Engineer: The target is the Antitoxin Xre/MbcA/ParS-like toxin-binding domain-containing protein from Alphaproteobacteria.

Target sequence: MSKRQVENVLTQKEAQALCRAALRLLKNWELTDAEAQIVLGCNEIAFGNEQQSPSEDMLLRAHLLLGIHTQLRVLFVDKRRGYQWVRKPNQIFSGMSALEVMMQRGVEGILQVKEYLEAENAH

Starting minibinder: FDERRARRIIRRVIRRLKRRGIMSEDEPDDEVEEMLLRFLRIFGMNPTEEFYDDAFELMAAFYEGYVNN

Computed backbone of the complex, before any changes:
């Protein structure tokens, strides 16, 4: 059991609520349901009213995505510009958008995007 | 993490949840405050007054997911 990716003992209710918040966040980025499911690493069953607990991987992704959201709000006074940035091709990501990186590379891609934004805010 | 500011923002969130009928007037504020504080700590979210509306949406989504499961 990986304690580093689940910081404390999370109840099933807490885990489901965290995933719901992460999905709301992604809808604010104007992602389609399909895009959000890919980025969060979940299927429709975990998203809907199913009783299945979210995976450790999905919880880690949710945590990192909230970190990205926070960084975007610091960088972009107009939150809509931050949401548009997620879809814009970026030379730092070899011509892919941040969204494409997150969809294709899972947790590693989400972390890469988060670390980039943290570096931008530090300068 | 600014716990004092976070609690102030959470209390404002709770008032808004009750005004919108999302949270019952009879539900103990202190229990919901501790739940939402735990949410902020787990997600590493350090809310500010400047971004209150964003914080409210995320905390409301968390609250609804928590109580409806």
């Amino acid at each position: 059991m990986s304690k580093r990716q689940v910081e404390n003992v999370l109840t099933q209710k807490e885990a489901q609520a965290l995933c719901r918040a992460a999905l709301r966040l992604l809808k604010n980025w104007e992602l389609t349901d399909a895009e959000a499911q890919i980025v969060l690493g979940c299927n429709e069953i975990a998203f809907g009213n199913e009783q299945q607990s979210p995976s450790e991987d999905m919880l880690l992704r949710a945590h990192l995505l909230l970190g990205i959201h926070t960084q975007l709000r610091v960088l972009f006074v107009d939150k809509r510009r931050g949401y548009q940035w997620v879809r814009k091709p970026n030379q730092i990501f070899s011509g892919m958008s941040a969204l494409e990186v997150m969809m294709q590379r899972g947790v590693e891609g989400i972390l890469q995007v988060k670390e980039y934004l943290e570096a931008e805010n530090a300068h | 993490f600014d716990e004092r500011r976070a609690r102030r923002i959470i209390r404002r969130v709770i008032r808004r949840l009750k005004r919108r009928g999302i949270m019952s007037e009879d539900e103990p504020d202190d229990e919901v405050e501790e739940m939402l504080l735990r949410f902020l700590r787990i997600f590493g979210m350090n809310p500010t007054e400047e971004f209150y509306d964003d914080a409210f949406e995320l905390m409301a989504a968390f609250y609804e997911g928590y109580v409806n499961n």

Analyst: All structures and changes in binding discussed here are computed predictions, not experimental observations.

Engineer: What does Tyr66Asn do in the binder's third helix?

Analyst: Predicted affinity decreases relative to the start. Tyr66 lies against the target's Lys13 and Glu14, whereas the asparagine design cannot be placed reliably. A short amide probably cannot replace the ring's broad packing surface.

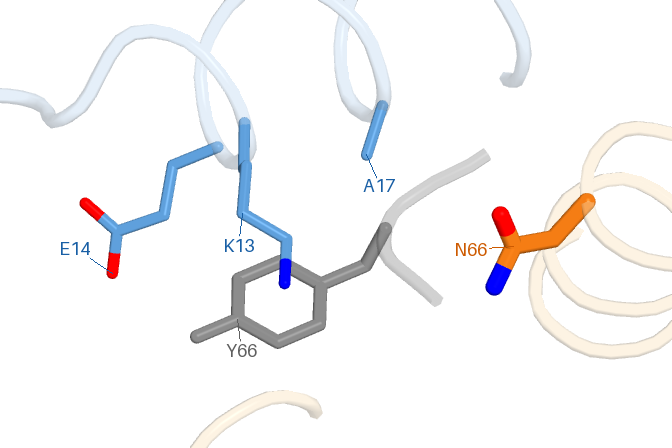
Tyr66Asn laid onto the earlier pose near target Lys13, Glu14 and Ala17, with the old side chain gray, the new one orange and target residues blue. Only one of the repeated predictions is pictured each time, with dashes for its possible hydrogen bonds; the description keeps to bonds found in a majority of the models.

Engineer: And Gly65Val, next door?

Analyst: The calculation disfavors it, so the start remains the running best. Gly65 only grazes target Ala17 and Arg20, and with valine the binding arrangement becomes uncertain. There may be too little room for a branched side chain.

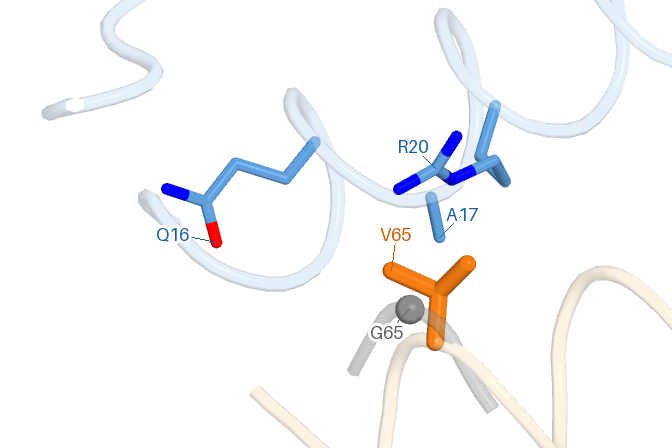
Gly65Val beside target Gln16, Ala17 and Arg20.

Engineer: How about Phe51Thr, earlier in that helix?

Analyst: The modelled interface improves greatly, making this the running best. Both side chains rest against target Arg73. Elsewhere, binder Leu58 gains packing with target His69, and binder Ala61 with target Arg20, although some contact with target Leu18 and a salt bridge to target Lys79 disappear. The smaller threonine may let the helix settle more closely.

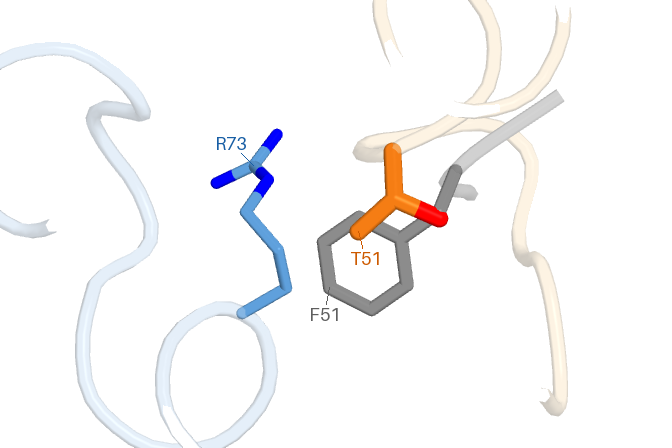
Phe51Thr beside target Arg73.

Engineer: With Thr51 in place, what comes of Met45Thr, in the loop before that helix?

Analyst: Predicted affinity decreases sharply, and methionine stays. It brushes target His69 and Thr70, while threonine reaches only Thr70. Among other shifts, binder Phe39 loses target Ala21 and binder Leu58 loses target Arg24. Methionine's nonpolar bulk may support the surrounding packing.

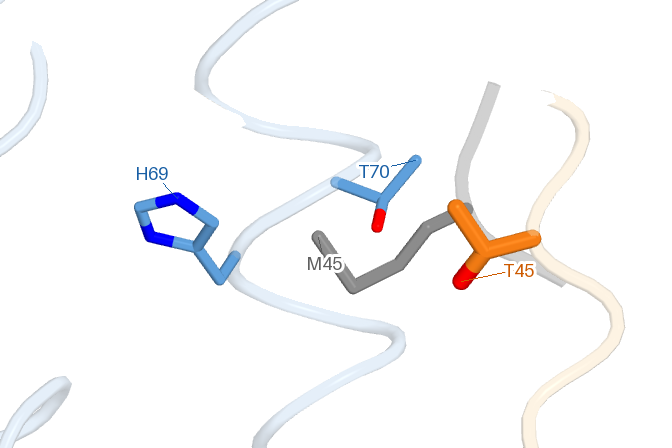
Met45Thr near target His69 and Thr70.

Engineer: Back at binder position 65, what about Gly65Glu?

Analyst: The modelled interface deteriorates. Where glycine makes only glancing contact, glutamate meets target Ala17 and Arg20 and forms a salt bridge with Arg24. But the binder shifts, giving up packing against target Glu14, Ala21 and Lys79. Together with valine, this suggests that a bulkier residue here disturbs the fit.

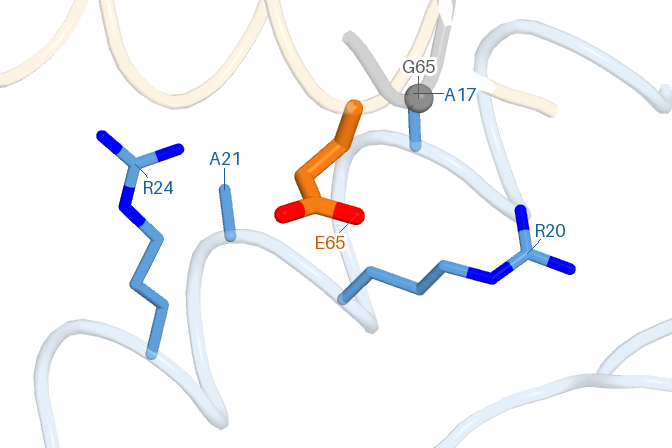
Gly65Glu with target Ala17, Arg20, Ala21 and Arg24.

Engineer: How does Thr51His compare with the running best?

Analyst: It is disfavored by the calculation, so Thr51 is retained. Histidine hardly reaches target Arg73, and binder Leu58 and Ala61 lose their packing with target Arg24 and Arg20, respectively. Both rings tried here trail threonine, which points to a preference for something compact.

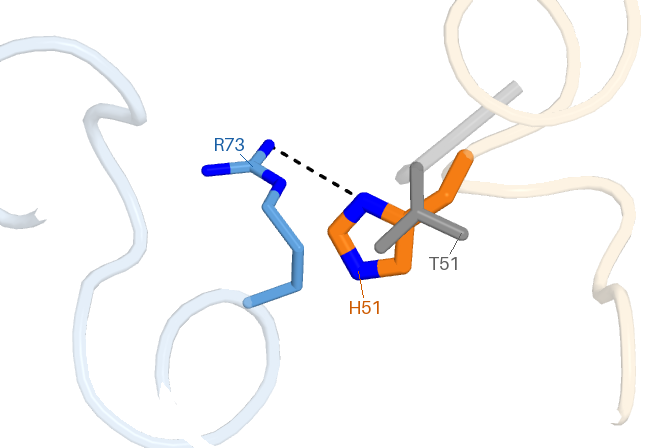
Thr51His beside target Arg73.

Engineer: What happens with Phe62Tyr, in the third helix?

Analyst: Predicted affinity increases, and the swap joins Thr51 in the running best. Either ring sits against target Ala17 and Leu18, a nonpolar patch suited to an aromatic face. The contacts are unchanged and do not explain why the added hydroxyl helps.

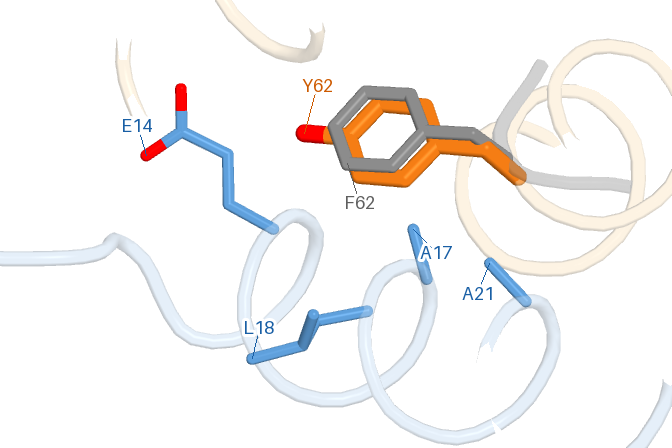
Phe62Tyr with target Glu14, Ala17, Leu18 and Ala21.

Engineer: And Glu57His, in the same helix?

Analyst: The calculation strongly disfavors it. Glu57 lies along target Arg24, pairs with its positive charge and hydrogen-bonds to target Asn28. Histidine keeps the packing but neither polar link, and binder Thr51 loses target Arg73. The carboxylate's charge and reach probably both matter.

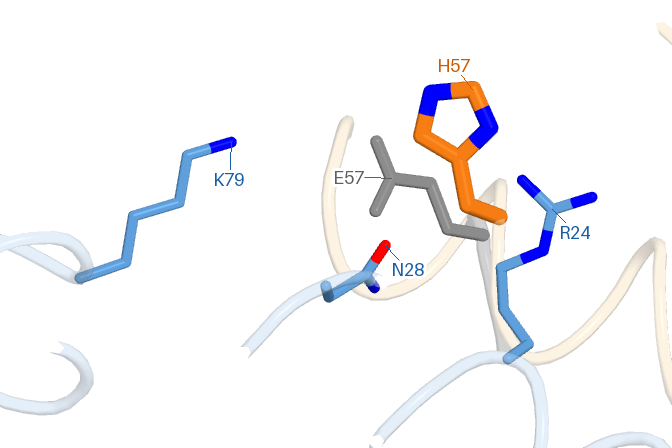
Glu57His with target Arg24, Asn28 and Lys79.

Engineer: What does Tyr62His give?

Analyst: A large decrease in predicted affinity, so tyrosine stays. Tyr62 covers target Ala17 and Leu18, while the histidine design has no dependable placement. Its ring is smaller and more polar than that of phenylalanine or tyrosine, and probably suits this patch poorly.

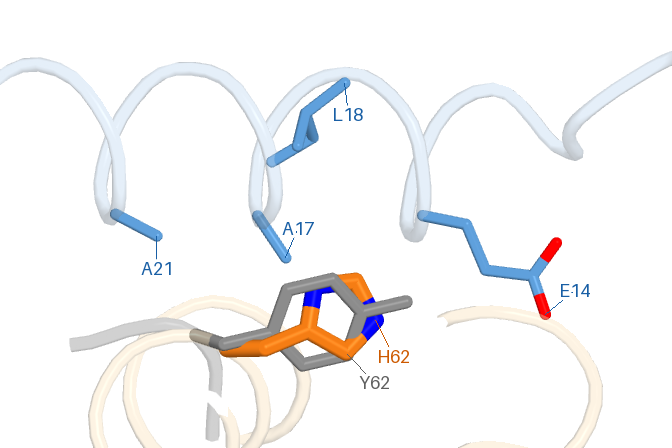
Tyr62His with target Glu14, Ala17, Leu18 and Ala21.

Engineer: How does the neighboring swap Ala61Val fare?

Analyst: The modelled interface deteriorates badly. Valine sits against target Arg20 and Arg24, as alanine does. However, binder Thr51 loses target Arg73, and binder Asp54 loses both its packing with target Lys79 and a hydrogen bond to target Tyr83. The extra bulk may lever the start of the helix away.

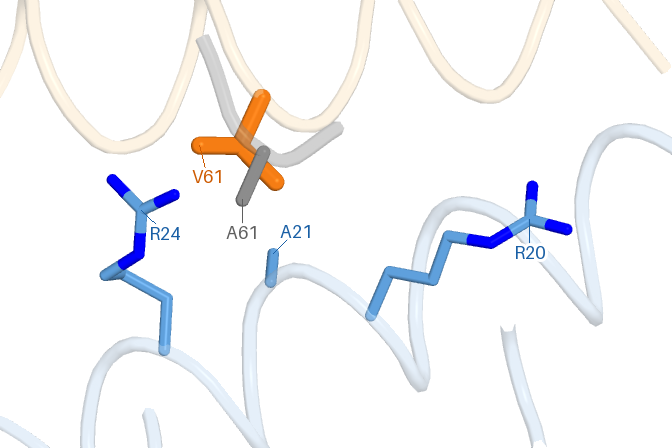
Ala61Val with target Arg20, Ala21 and Arg24.

Engineer: What about Asn69His, at the binder's tail?

Analyst: Predicted affinity is essentially unchanged, and the running best keeps asparagine. Asn69 rests on target Gln16, while histidine skims target Lys13 and Gln16. This terminal contact seems to contribute little.

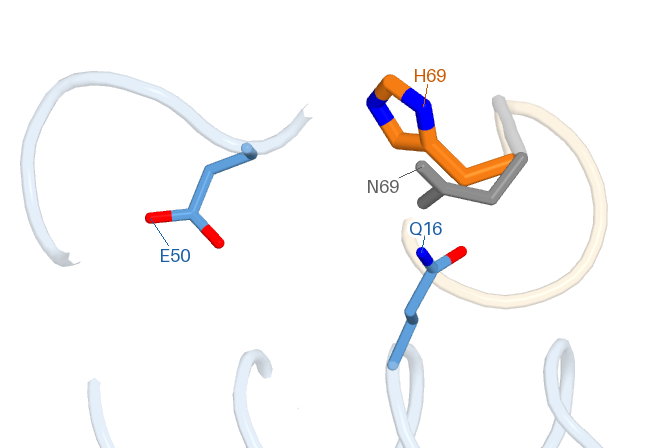
Asn69His near target Gln16 and Glu50.

Engineer: Moving to the binder's second helix, what does Phe43Ile do?

Analyst: It is strongly favored by the calculation and is carried forward with Thr51 and Tyr62. Phenylalanine contacts target Leu18, His63 and Leu66. Isoleucine keeps Leu66 and adds a backbone hydrogen bond to target Thr70. Binder Phe39 and Ile42 regain target Leu18, and binder Asp54 trades its hydrogen bond with target Tyr83 for one with target His69. A smaller hydrophobic residue may let its neighbors close in.

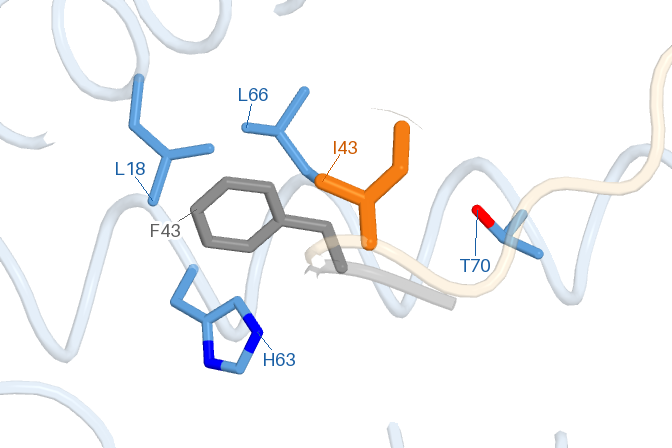
Phe43Ile with target Leu18, His63, Leu66 and Thr70.

Engineer: On that design, how does the loop respond to Met45Lys?

Analyst: Predicted affinity decreases steeply. Both residues lightly touch target His69 and Thr70, and lysine also approaches target Arg73. These faint contacts hardly explain the size of the loss, though placing a positive charge near arginine could be costly.

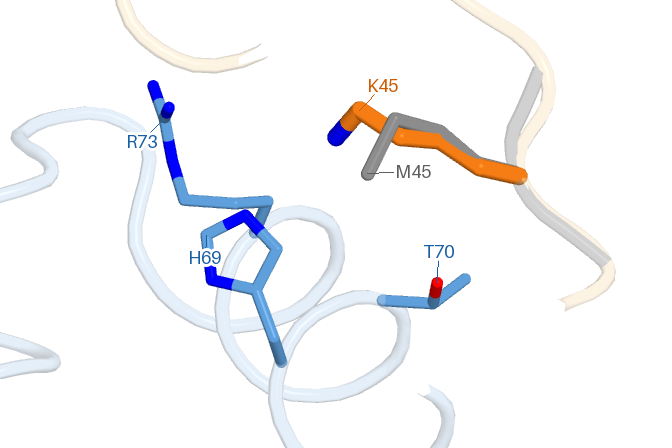
Met45Lys near target His69, Thr70 and Arg73.

Engineer: And Tyr66Glu, late in the third helix?

Analyst: The modelled interface deteriorates. Tyrosine now spans target Lys13, Glu14 and Ala17, whereas glutamate holds no lasting contact. As with asparagine, losing the aromatic surface is the likely cause.

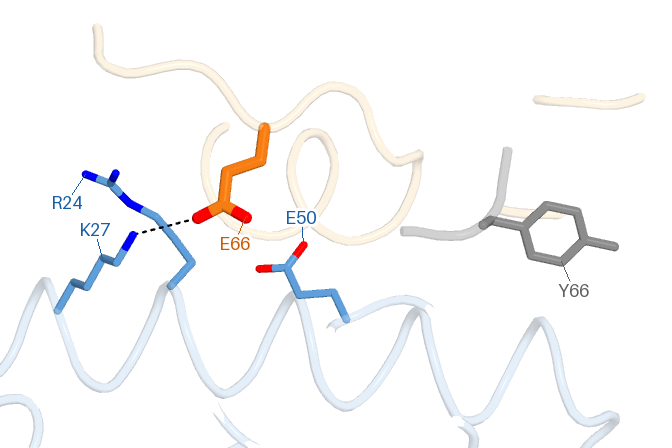
Tyr66Glu, with the old binder laid onto the new pose and target Arg24, Lys27 and Glu50 drawn.

Engineer: What is the effect of Arg38Gly, in the second helix?

Analyst: The calculation rates it about level with the running best, which keeps arginine. Arg38 hydrogen-bonds to the backbone of target Val9 and both packs and pairs charges with target Glu14. Glycine keeps none of this, so those links may add little net benefit, perhaps because water competes for them.

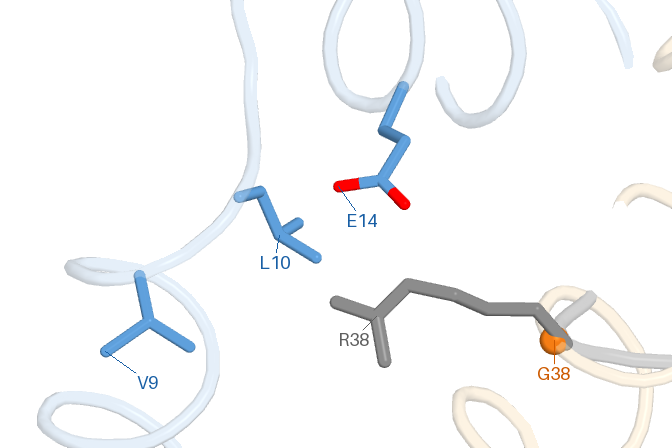
Arg38Gly with target Val9, Leu10 and Glu14.

Engineer: What about Met45Phe in the loop?

Analyst: Predicted affinity holds about steady, and methionine is retained. Phenylalanine makes fuller contact with target His69 and Thr70 and also lies against Arg73, without a clear gain. Since threonine and lysine fare much worse, sizeable nonpolar side chains appear to suit this position.

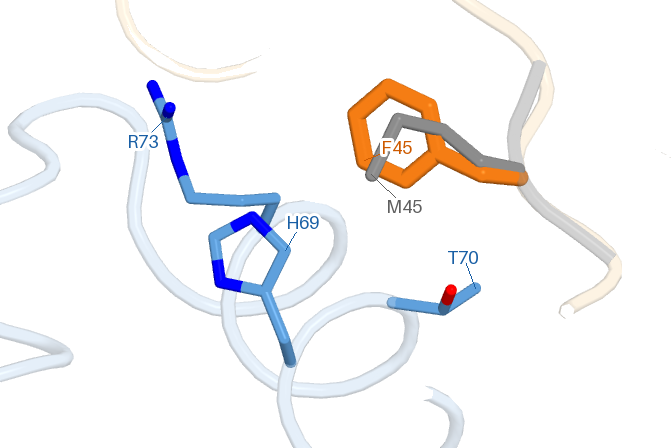
Met45Phe with target His69, Thr70 and Arg73.

Engineer: Which design is best overall?

Analyst: The one carrying Phe43Ile/Phe51Thr/Phe62Tyr. The calculation favors it far above the start and models its interface with confidence.

Its sequence: FDERRARRIIRRVIRRLKRRGIMSEDEPDDEVEEMLLRFLRIIGMNPTEETYDDAFELMAAYYEGYVNN

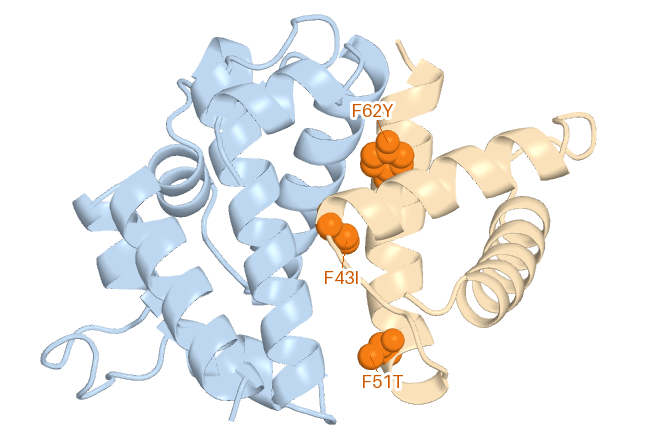
The whole final complex, with the target pale blue, the binder pale orange and the Phe43Ile/Phe51Thr/Phe62Tyr side chains as orange spheres.

Engineer: So what does this target want from a binder?

Analyst: The predictions favor a nonpolar face spread over two helices. Binder Phe39, Ile42 and Tyr62 gather around target Leu18, binder Ile43 meets target Leu66, and binder Leu58 meets target Leu25. Large aromatics suit binder positions 62 and 66, with tyrosine the best tried at each. Acidic residues complement the target's arginines: binder Glu57 pairs with target Arg24, and binder Asp54 with target Arg73, though only Glu57 is probed by a swap.

They also favor restraint in size on the binder: isoleucine over phenylalanine at 43, threonine at 51, alanine at 61 and glycine at 65. Position 45 accepts methionine or phenylalanine, and 38 and 69 each tolerate the one swap tried. For predicted affinity, avoid added bulk at 51, 61 and 65, threonine or lysine at 45, smaller polar residues at 62 and 66, and loss of the carboxylate at 57.